The starting design was a helical minibinder of 93 residues, modelled with its first helix lying against a largely helical face of the target, a DUF732 domain-containing protein from an unclassified Mycoabscvirus.

Target sequence: MAALASPAPAHADPVIDYTGKTAPTVCALLDSTPTFGGIAVVGQLIHNDGLTYEAAGRVIKLSIEAFCPRHVALWNRFVDSANSQTPDHTPAVPAPAPTRVA

Starting binder: SNLSEEEREIAQMVEYLYGMVLWYLLRNPGDAKEAKEFRRKKPIVRKVLREGLKNDPEFMKMAMKAMQDPKFVEEFFEELMKKVEEEEKKEKQ

Predicted complex (target, then binder):
């Protein structure tokens, strides 16, 4: 008797689920702003949705690879730049929020 | 004081605010037309953002509020596009 297999606990992997829902939006932002700054902004926006910065980096990578491979070269350059500073660290996206003091 | 540092901070804010508004519009299905227009108008939108952040303290306050609380992104977008429309009329002389 073939048992009905429950869906794998992919529901416990928030990166995969989030990417499936959000990748077209990630791709559209990178289409508009195909720069390191654009990657940084997308990472911060994903973080604001409740994911860690490391998870945000995974979301961006998966979104590019699966939905907009035209940005792979940009992503690879971004990763290379980040690894020059912290070789074992996944690319962290910088926080953009400037503080106005005047 | 370093004016190039202030200009760099403004440029970073412009990048973030542009992305934040576009992200919000793309995630709301009822805003598809607005998202397309926002993308098409990127150069003038960025100009208006830069000028407003440098020269308009009330605009800066609205931008800071929207960055801190997503509930205010829509009102920020409306004010931004009002300024964009005004700038477009000036440039189409």
């Amino acid at each position: 008797m073939a048992a009905l297999a429950s869906p794998a606990p992919a529901h416990a992997d928030p990166v995969i689920d989030y990417t499936g829902k959000t990748a077209p939006t990630v791709c559209a932002l990178l289409d508009s702003t195909p720069t390191f700054g654009g990657i940084a902004v997308v990472g911060q926006l994903i973080h604001n949705d409740g994911l860690t910065y490391e998870a945000a980096g995974r979301v961006i990578k998966l979104s590019i690879e699966a939905f907009c491979p035209r940005h792979v070269a940009l992503w690879n350059r971004f990763v290379d730049s980040a690894n020059s500073q912290t070789p074992d660290h996944t690319p962290a996206v910088p926080a953009p929020a400037p503080t106005r003091v005047a | 004081s370093n004016l190039s540092e202030e200009e760099r901070e403004i440029a970073q804010m412009v990048e973030y605010l542009y992305g934040m508004v576009l992200w919000y519009l793309l995630r709301n299905p009822g805003d598809a037309k607005e998202a397309k227009e926002f993308r098409r108008k990127k150069p003038i939108v960025r100009k208006v953002l830069r000028e407003g952040l440098k020269n308009d303290p009330e605009f800066m306050k609205m931008a800071m509020k929207a960055m801190q609380d997503p509930k205010f992104v829509e009102e920020f977008f409306e004010e931004l596009m009002k300024k964009v429309e005004e700038e477009e009329k000036k440039e189409k002389q």

On that first helix, the binder's Trp23 nestled among the target's Thr22, Thr25, Val26, Leu29, Leu45 and Ile46. Around it, binder residues Met20, Leu22 and Leu26 rested on target Leu45, Leu29 and Thr25, respectively. The binder's Tyr16 lay across target Val41, Gln44, Leu45 and Pro96 and hydrogen-bonded to Asn48.

Other polar links ran from binder Arg27 to target Asp49, from binder Tyr18 to target Ser32, and from Lys42, on the binder's second helix, to target Ser32 and Thr33. The binder's Met13 and Met67 met Pro98 in the target's tail.

All structures here were computed, and each change in binding reflects how a prediction model judged the interface, not a measurement. Each step mutated the incumbent, the best binder up to that point.

## Step 1: Positions 18, 20 and 39

Changing tyrosine 18 to lysine, methionine 20 to isoleucine and arginine 39 to valine was predicted to diminish binding sharply. Tyr18 had hydrogen-bonded to target Ser32, Met20 had covered target Leu45, and Arg39, on the second helix, had only grazed the target. The variant could not be placed with confidence, so its contacts were unknown. Isoleucine and valine branch close to the backbone and suit helices less well, which may have contributed.

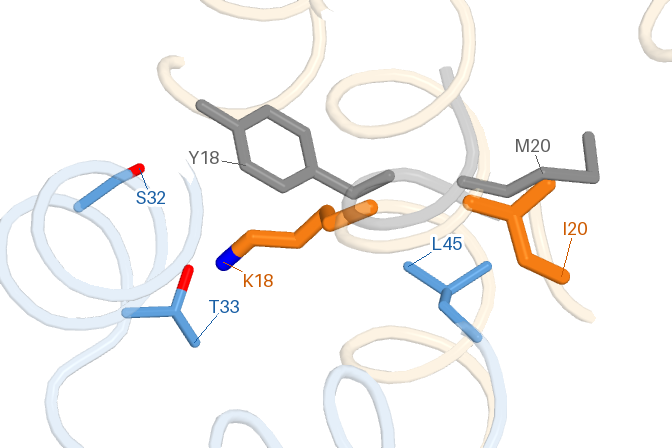
Tyrosine 18 to lysine and methionine 20 to isoleucine near target Ser32, Thr33 and Leu45, with old side chains gray, new ones orange and target residues blue. Only one of the repeated predictions is pictured each time, with dashes for its possible hydrogen bonds; the discussion ignores those that don't recur across predictions.

## Step 2: Positions 9 and 23

Glutamate 9 to lysine with tryptophan 23 to arginine greatly diminished predicted binding. Glu9 had made no lasting contact, whereas Trp23 had filled the patch around target Val26, Leu29, Leu45 and Ile46. No reliable pose emerged. Putting a charge against that greasy surface was the likelier problem, since burying it means stripping away its water.

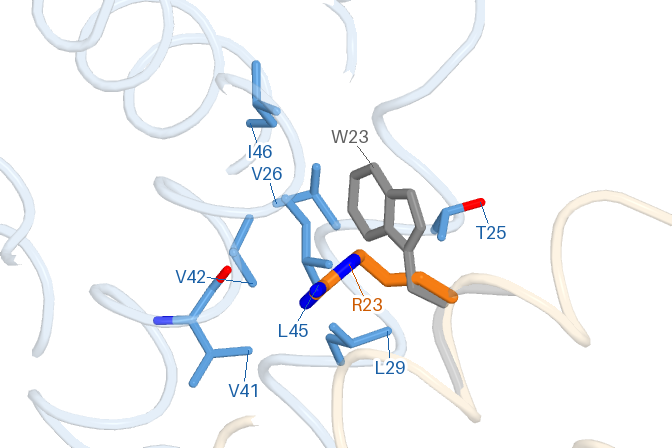
Tryptophan 23 to arginine, laid onto the earlier design's pose, among target Thr25, Val26, Leu29, Leu45 and Ile46.

## Step 3: Positions 15 and 26

Glutamate 15 to aspartate and leucine 26 to phenylalanine were together predicted to diminish binding steeply. The shorter Asp15 still brushed target Val41 but no longer Thr33, while Phe26 kept target Thr25 and added Ala28. Elsewhere, binder Tyr18 and Lys42 lost their hydrogen bonds to target Ser32 and Thr33, respectively, and binder Arg27 came off target Thr25. Those losses may have outweighed the ring's extra reach.

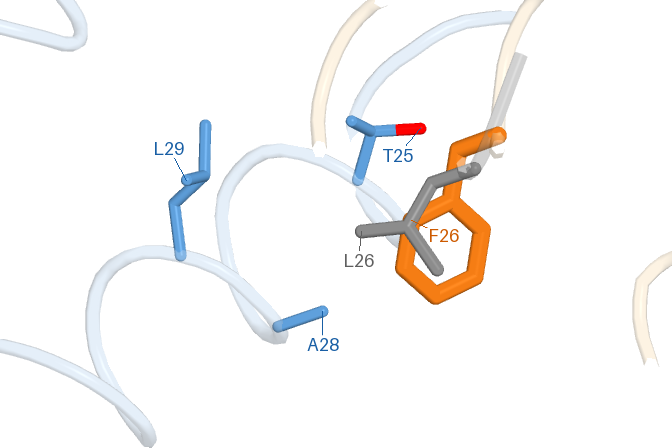
Leucine 26 to phenylalanine beside target Thr25, Ala28 and Leu29.

## Step 4: Positions 18, 19 and 39

Next came tyrosine 18 to asparagine, glycine 19 to alanine and arginine 39 to methionine, which strongly diminished modelled binding. Ala19 settled against target Val41, which glycine had only skimmed, but binder Tyr16 lost its hold on that same residue. Asn18 did not keep the hydrogen bond to target Ser32, and Met39 found no steady partner. The added methyl group apparently could not make up the difference.

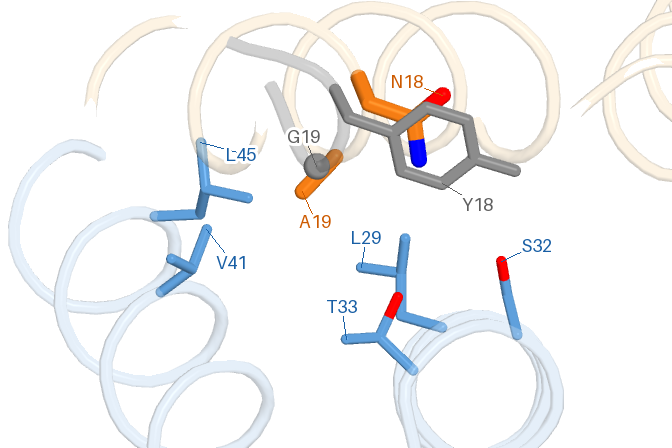
Glycine 19 to alanine and tyrosine 18 to asparagine near target Leu29, Ser32, Thr33 and Val41.

## Step 5: Positions 16, 19 and 27

Tyrosine 16 to tryptophan, glycine 19 to tyrosine and arginine 27 to asparagine were predicted to diminish binding severely. With no trustworthy pose, the cause could only be inferred. Two enlarged side chains may have crowded the area around target Val41, and neutral asparagine could not replace arginine's salt bridge to target Asp49.

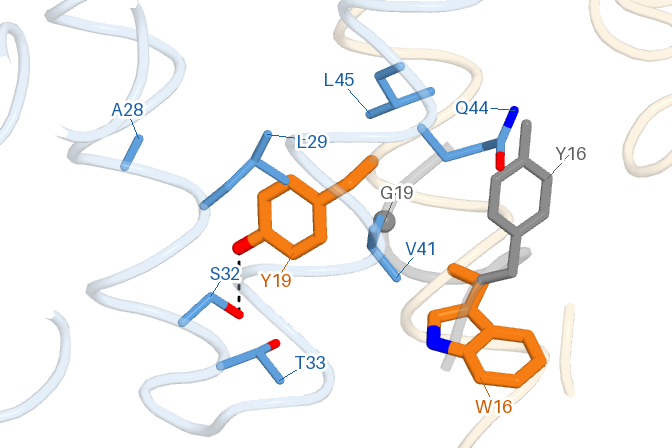
Tyrosine 16 to tryptophan and glycine 19 to tyrosine, with target Leu29, Thr33, Val41, Gln44 and Leu45.

## Step 6: Positions 9 and 67

Pairing glutamate 9 to isoleucine with methionine 67 to leucine diminished predicted binding by a wide margin. Met67, on the third helix, had leaned on target Pro98, and Glu9 had held no steady contact. The model found no convincing placement for the variant, and those sparse original contacts did not explain so large a drop.

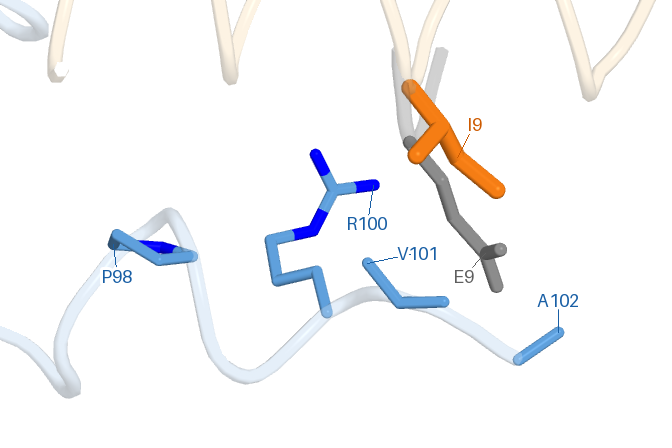
Glutamate 9 to isoleucine near target Pro98, Arg100, Val101 and Ala102.

## Step 7: Positions 20 and 27

Methionine 20 to phenylalanine and arginine 27 to lysine were predicted to diminish binding greatly. Phe20 still sat on target Leu45, and Lys27 kept the salt bridge to target Asp49, though it lost arginine's contact with Thr25. Binder Glu15 even gained contacts with target Thr33 and Gly37 and a hydrogen bond to the Gly38 backbone. The contacts gave little reason for the size of the loss.

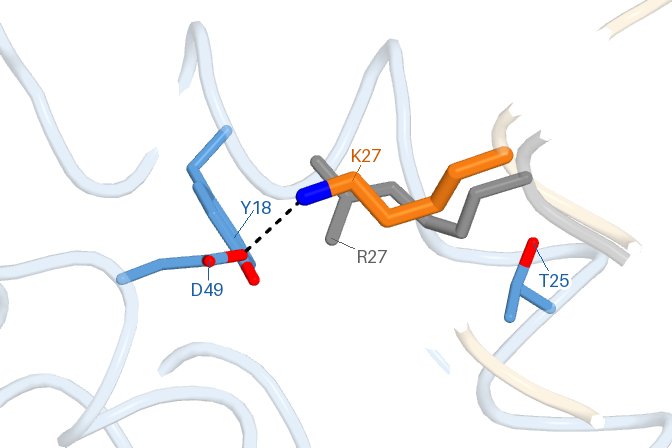
Arginine 27 to lysine beside target Tyr18, Thr25 and Asp49.

## Step 8: Positions 16, 20 and 42

The combination of tyrosine 16 to glutamate, methionine 20 to phenylalanine and lysine 42 to isoleucine sharply diminished computed binding. The resulting pose was too uncertain to read. Glutamate offered a charge where a ring had covered target Val41 and Leu45, and isoleucine's side chain could not make lysine's hydrogen bonds to target Ser32 and Thr33. Either could have hurt, as could the ring at binder position 20.

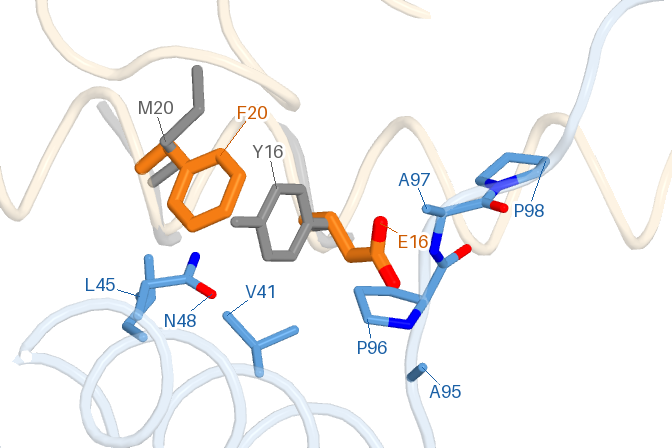
Tyrosine 16 to glutamate and methionine 20 to phenylalanine, laid onto the earlier design's pose, near target Val41, Leu45, Asn48 and Pro96.

## Step 9: Positions 16, 23 and 26

Mutating tyrosine 16 to valine, tryptophan 23 to phenylalanine and leucine 26 to glutamine was predicted to diminish binding heavily. No dependable complex came out. Both binder aromatics bordering target Leu45 had been replaced by smaller residues, and the leucine on target Thr25 had turned polar, so the helix plausibly offered too little hydrophobic surface.

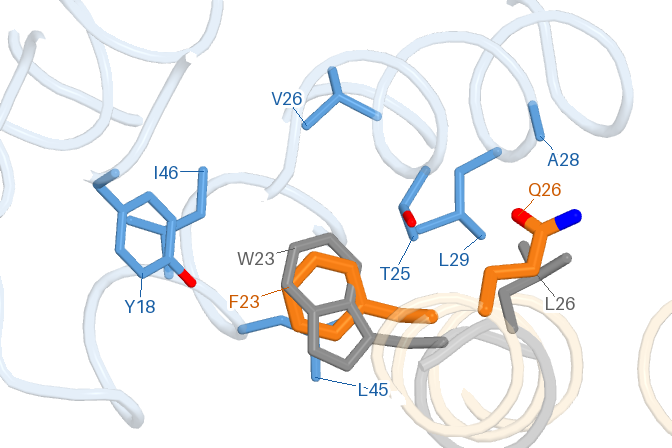
Tryptophan 23 to phenylalanine and leucine 26 to glutamine, with target Thr25, Val26, Leu29, Leu45 and Ile46.

## Step 10: Positions 22 and 39

With leucine 22 to isoleucine and arginine 39 to glutamine, predicted binding was greatly diminished. Leu22 had pressed against target Leu29, but Ile22 merely grazed target Ser32. Gln39, like the arginine before it, made only glancing contact. Leucine and isoleucine are the same size, so the lost packing suggested that the position of the branch mattered here.

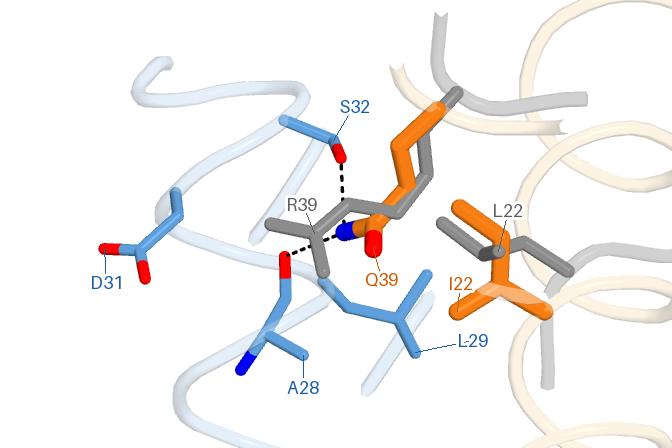
Leucine 22 to isoleucine and arginine 39 to glutamine near target Ala28, Leu29, Asp31 and Ser32.

## Step 11: Positions 16 and 18

Tyrosine 16 to phenylalanine plus tyrosine 18 to tryptophan was predicted to diminish binding. Phe16 stayed on target Val41, Gln44 and Leu45, but it lost Pro96 and had no hydroxyl to offer Asn48. Trp18 rested on target Ser32 without the former hydrogen bond. Keeping aromatic rings may have limited the damage from losing both polar links. The starting design remained the incumbent, with no mutation yet kept.

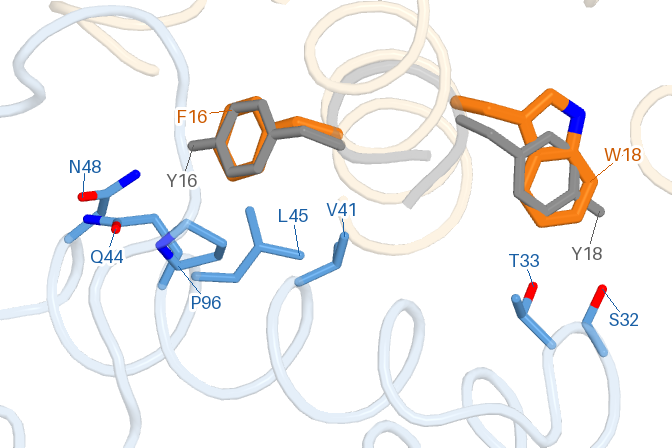
Tyrosine 16 to phenylalanine and tyrosine 18 to tryptophan, with target Ser32, Val41, Gln44, Leu45, Asn48 and Pro96.

## Step 12: Positions 12 and 70

Glutamine 12 to glutamate and proline 70 to lysine were predicted to boost binding, and both entered the incumbent. Binder position 12 had no stable contact before or after. On the fourth helix, Lys70 just reached target Asp49, where proline had lacked a partner. A positive charge near that acid may have helped, as may removing a proline from a helix, but neither mutation was tested alone.

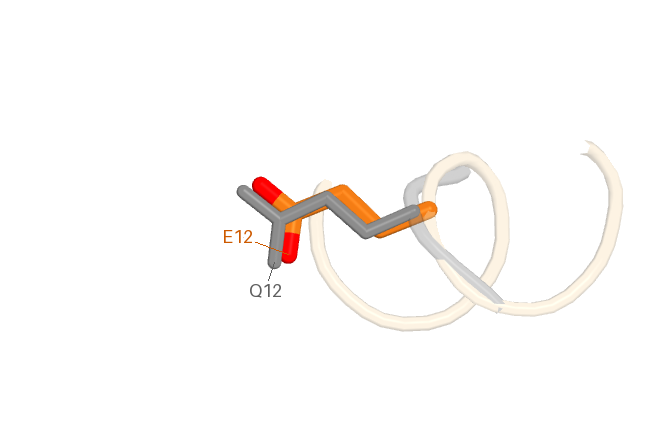
Glutamine 12 to glutamate, with no target residue close enough to be drawn.

## Step 13: Positions 12 and 39

Changing glutamate 12 to asparagine and arginine 39 to methionine boosted predicted binding, and the pair was carried forward. Asn12 had no steady partner either. Met39 packed against target Ser32, replacing arginine's faint touches on target Ala28 and Asp31. The same methionine had made no lasting contact in step 4, so its behaviour seemed to depend on the surrounding residues.

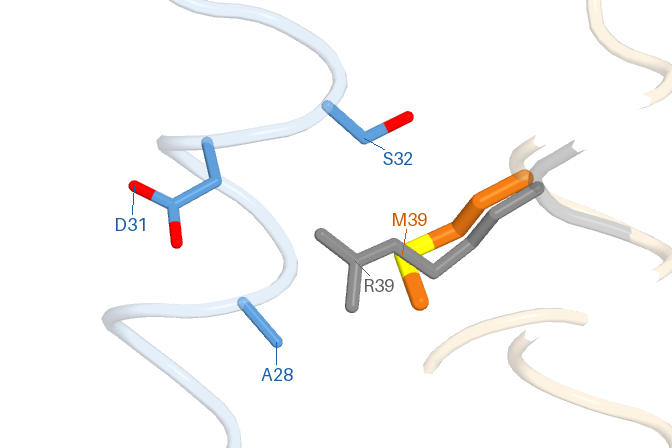
Arginine 39 to methionine beside target Ala28, Asp31 and Ser32.

## Step 14: Positions 19, 31 and 40

Glycine 19 to leucine, aspartate 31 to leucine and arginine 40 to glutamate were predicted to boost binding, giving a new incumbent. Where glycine had hardly reached the target, Leu19 packed against its Leu29, Thr33 and Val41. Binder positions 31, in a loop, and 40, on the second helix, made no steady contact in either form.

The nearby contacts shifted too. Binder Glu15 settled on target Thr33, and binder Lys42 moved a hydrogen bond from target Thr33 to Ser32, while binder Tyr18 and Met39 lost their holds on that serine. Filling a hydrophobic gap with a helix-friendly residue was the most plausible source of the gain, though the three mutations were not separated.

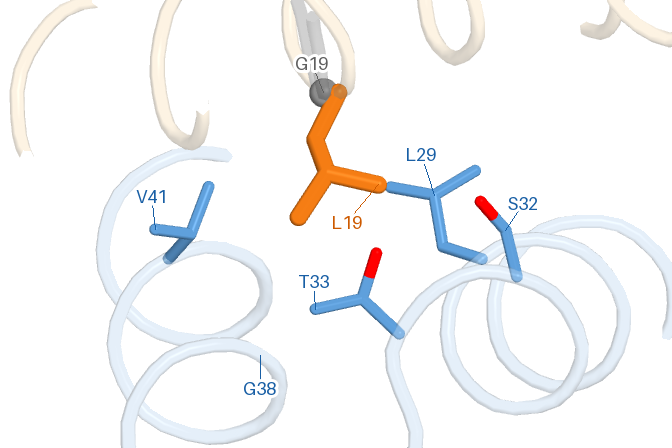
Glycine 19 to leucine among target Leu29, Ser32, Thr33, Gly38 and Val41.

## Step 15: Positions 19 and 70

Leucine 19 to serine with lysine 70 to histidine was predicted to diminish binding sharply. Small, polar Ser19 only skimmed target Leu29, Val41 and Leu45, and binder Glu15 slipped off target Thr33. In the incumbent, Lys70 had by now formed a salt bridge with target Asp49; His70 instead packed against and hydrogen-bonded to target Asn48. Reopening the gap and losing the charge pair were both likely costs, and neither mutation was kept.

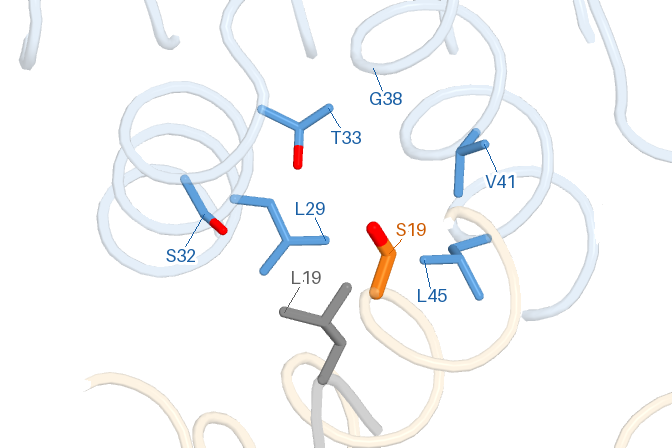
Leucine 19 to serine near target Leu29, Thr33, Val41 and Leu45.

## Step 16: Positions 12, 18 and 26

Asparagine 12 to proline, tyrosine 18 to aspartate and leucine 26 to phenylalanine diminished modelled binding and were dropped. Asn12 had come to rest on target Pro98 in the incumbent, whereas Pro12 only brushed target Val101. Asp18 lost tyrosine's light touch on target Ser32. Phe26 again added target Ala28 to Thr25, and binder Lys42 regained its hydrogen bond to target Thr33. Proline and aspartate both tend to destabilize helices, which may have outweighed those additions.

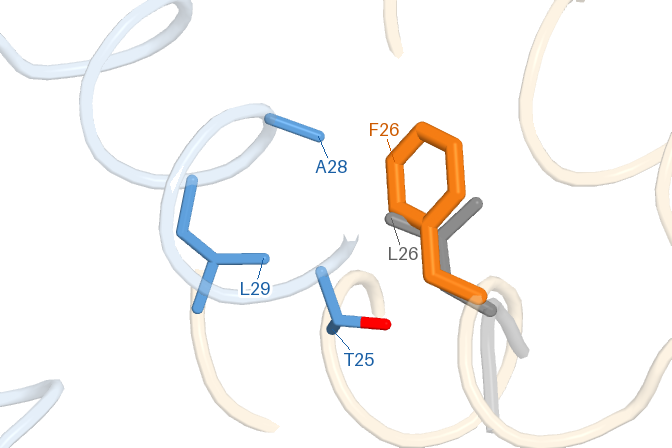
Leucine 26 to phenylalanine with target Thr25, Ala28 and Leu29.

## Step 17: Positions 9 and 15

Glutamate 9 to serine and glutamate 15 to glutamine left predicted binding about the same, so the incumbent stood. Binder position 9 still had no steady contact, and Gln15 lay on target Gly37 instead of Thr33. Neither negative charge appeared essential in this design.

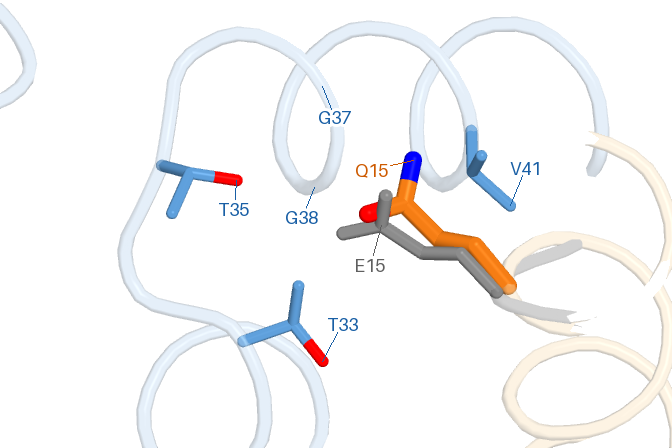
Glutamate 15 to glutamine near target Thr33, Thr35, Gly37, Gly38 and Val41.

## Step 18: Positions 16 and 23

Tyrosine 16 to leucine and tryptophan 23 to phenylalanine were predicted to diminish binding and were not adopted. Tyr16 had covered target Val41, Gln44 and Thr99 and hydrogen-bonded to Asn48, but Leu16 only grazed that valine. Phe23 held target Thr22, Thr25, Leu29 and Leu45 while losing Val26 and Ile46, and binder Glu15 left target Thr33. The smaller side chains, although hydrophobic, seemed unable to fill these sites.

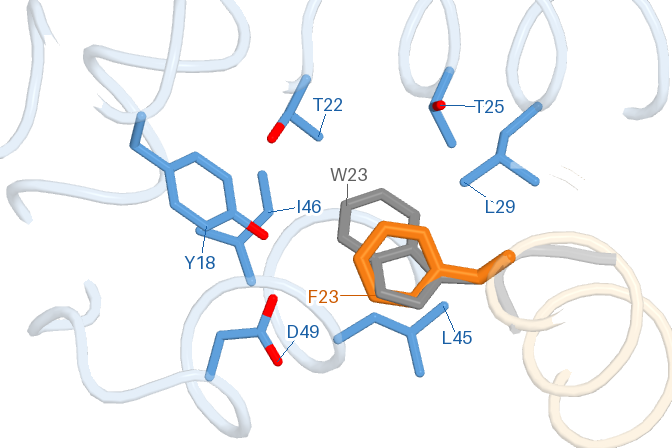
Tryptophan 23 to phenylalanine among target Thr22, Thr25, Leu29, Leu45 and Ile46.

## The best design

The incumbent from step 14 was the best overall, predicted to bind far better than the start. It carried glutamine 12 to asparagine, glycine 19 to leucine, aspartate 31 to leucine, arginine 39 to methionine, arginine 40 to glutamate and proline 70 to lysine, and its interface was modelled with confidence.

Final binder: SNLSEEEREIANMVEYLYLMVLWYLLRNPGLAKEAKEFMEKKPIVRKVLREGLKNDPEFMKMAMKAMQDKKFVEEFFEELMKKVEEEEKKEKQ

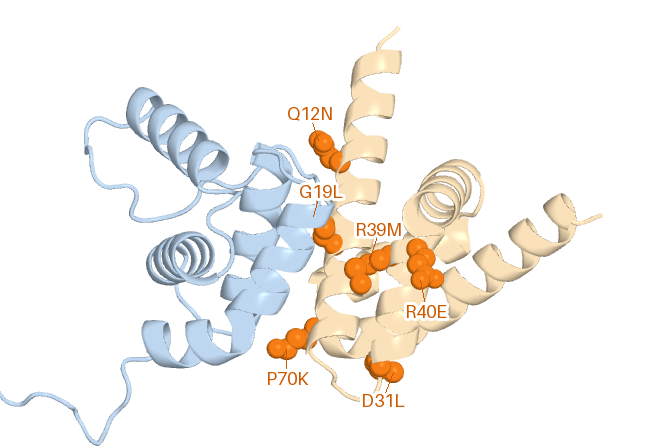
The whole final complex, with the target pale blue, the binder pale orange and side chains that differ from the start as orange spheres.

## What this target wants

The predictions favored a helix with a well-filled hydrophobic face over the target's Leu29, Val41 and Leu45. On the binder, that meant a large tryptophan at 23, a tyrosine at 16 whose hydroxyl could reach target Asn48, and a leucine at 19 between them. Flexible, nonaromatic Met20, Leu22 and Leu26 completed the face.

At the edges, they favored positive residues at binder positions 27 and 70 facing target Asp49, and a hydrogen-bond donor at binder position 42 facing target Ser32. Binder positions 9 and 15 tolerated serine and glutamine.

Because mutations always came in groups, the warnings about single positions remained inferences. The predictions disfavored variants that shrank or charged binder positions 16 and 23, put a tiny residue or a bulky ring at 19, placed isoleucine at 20 or 22 or phenylalanine at 20 or 26, or introduced proline into the main binding helix.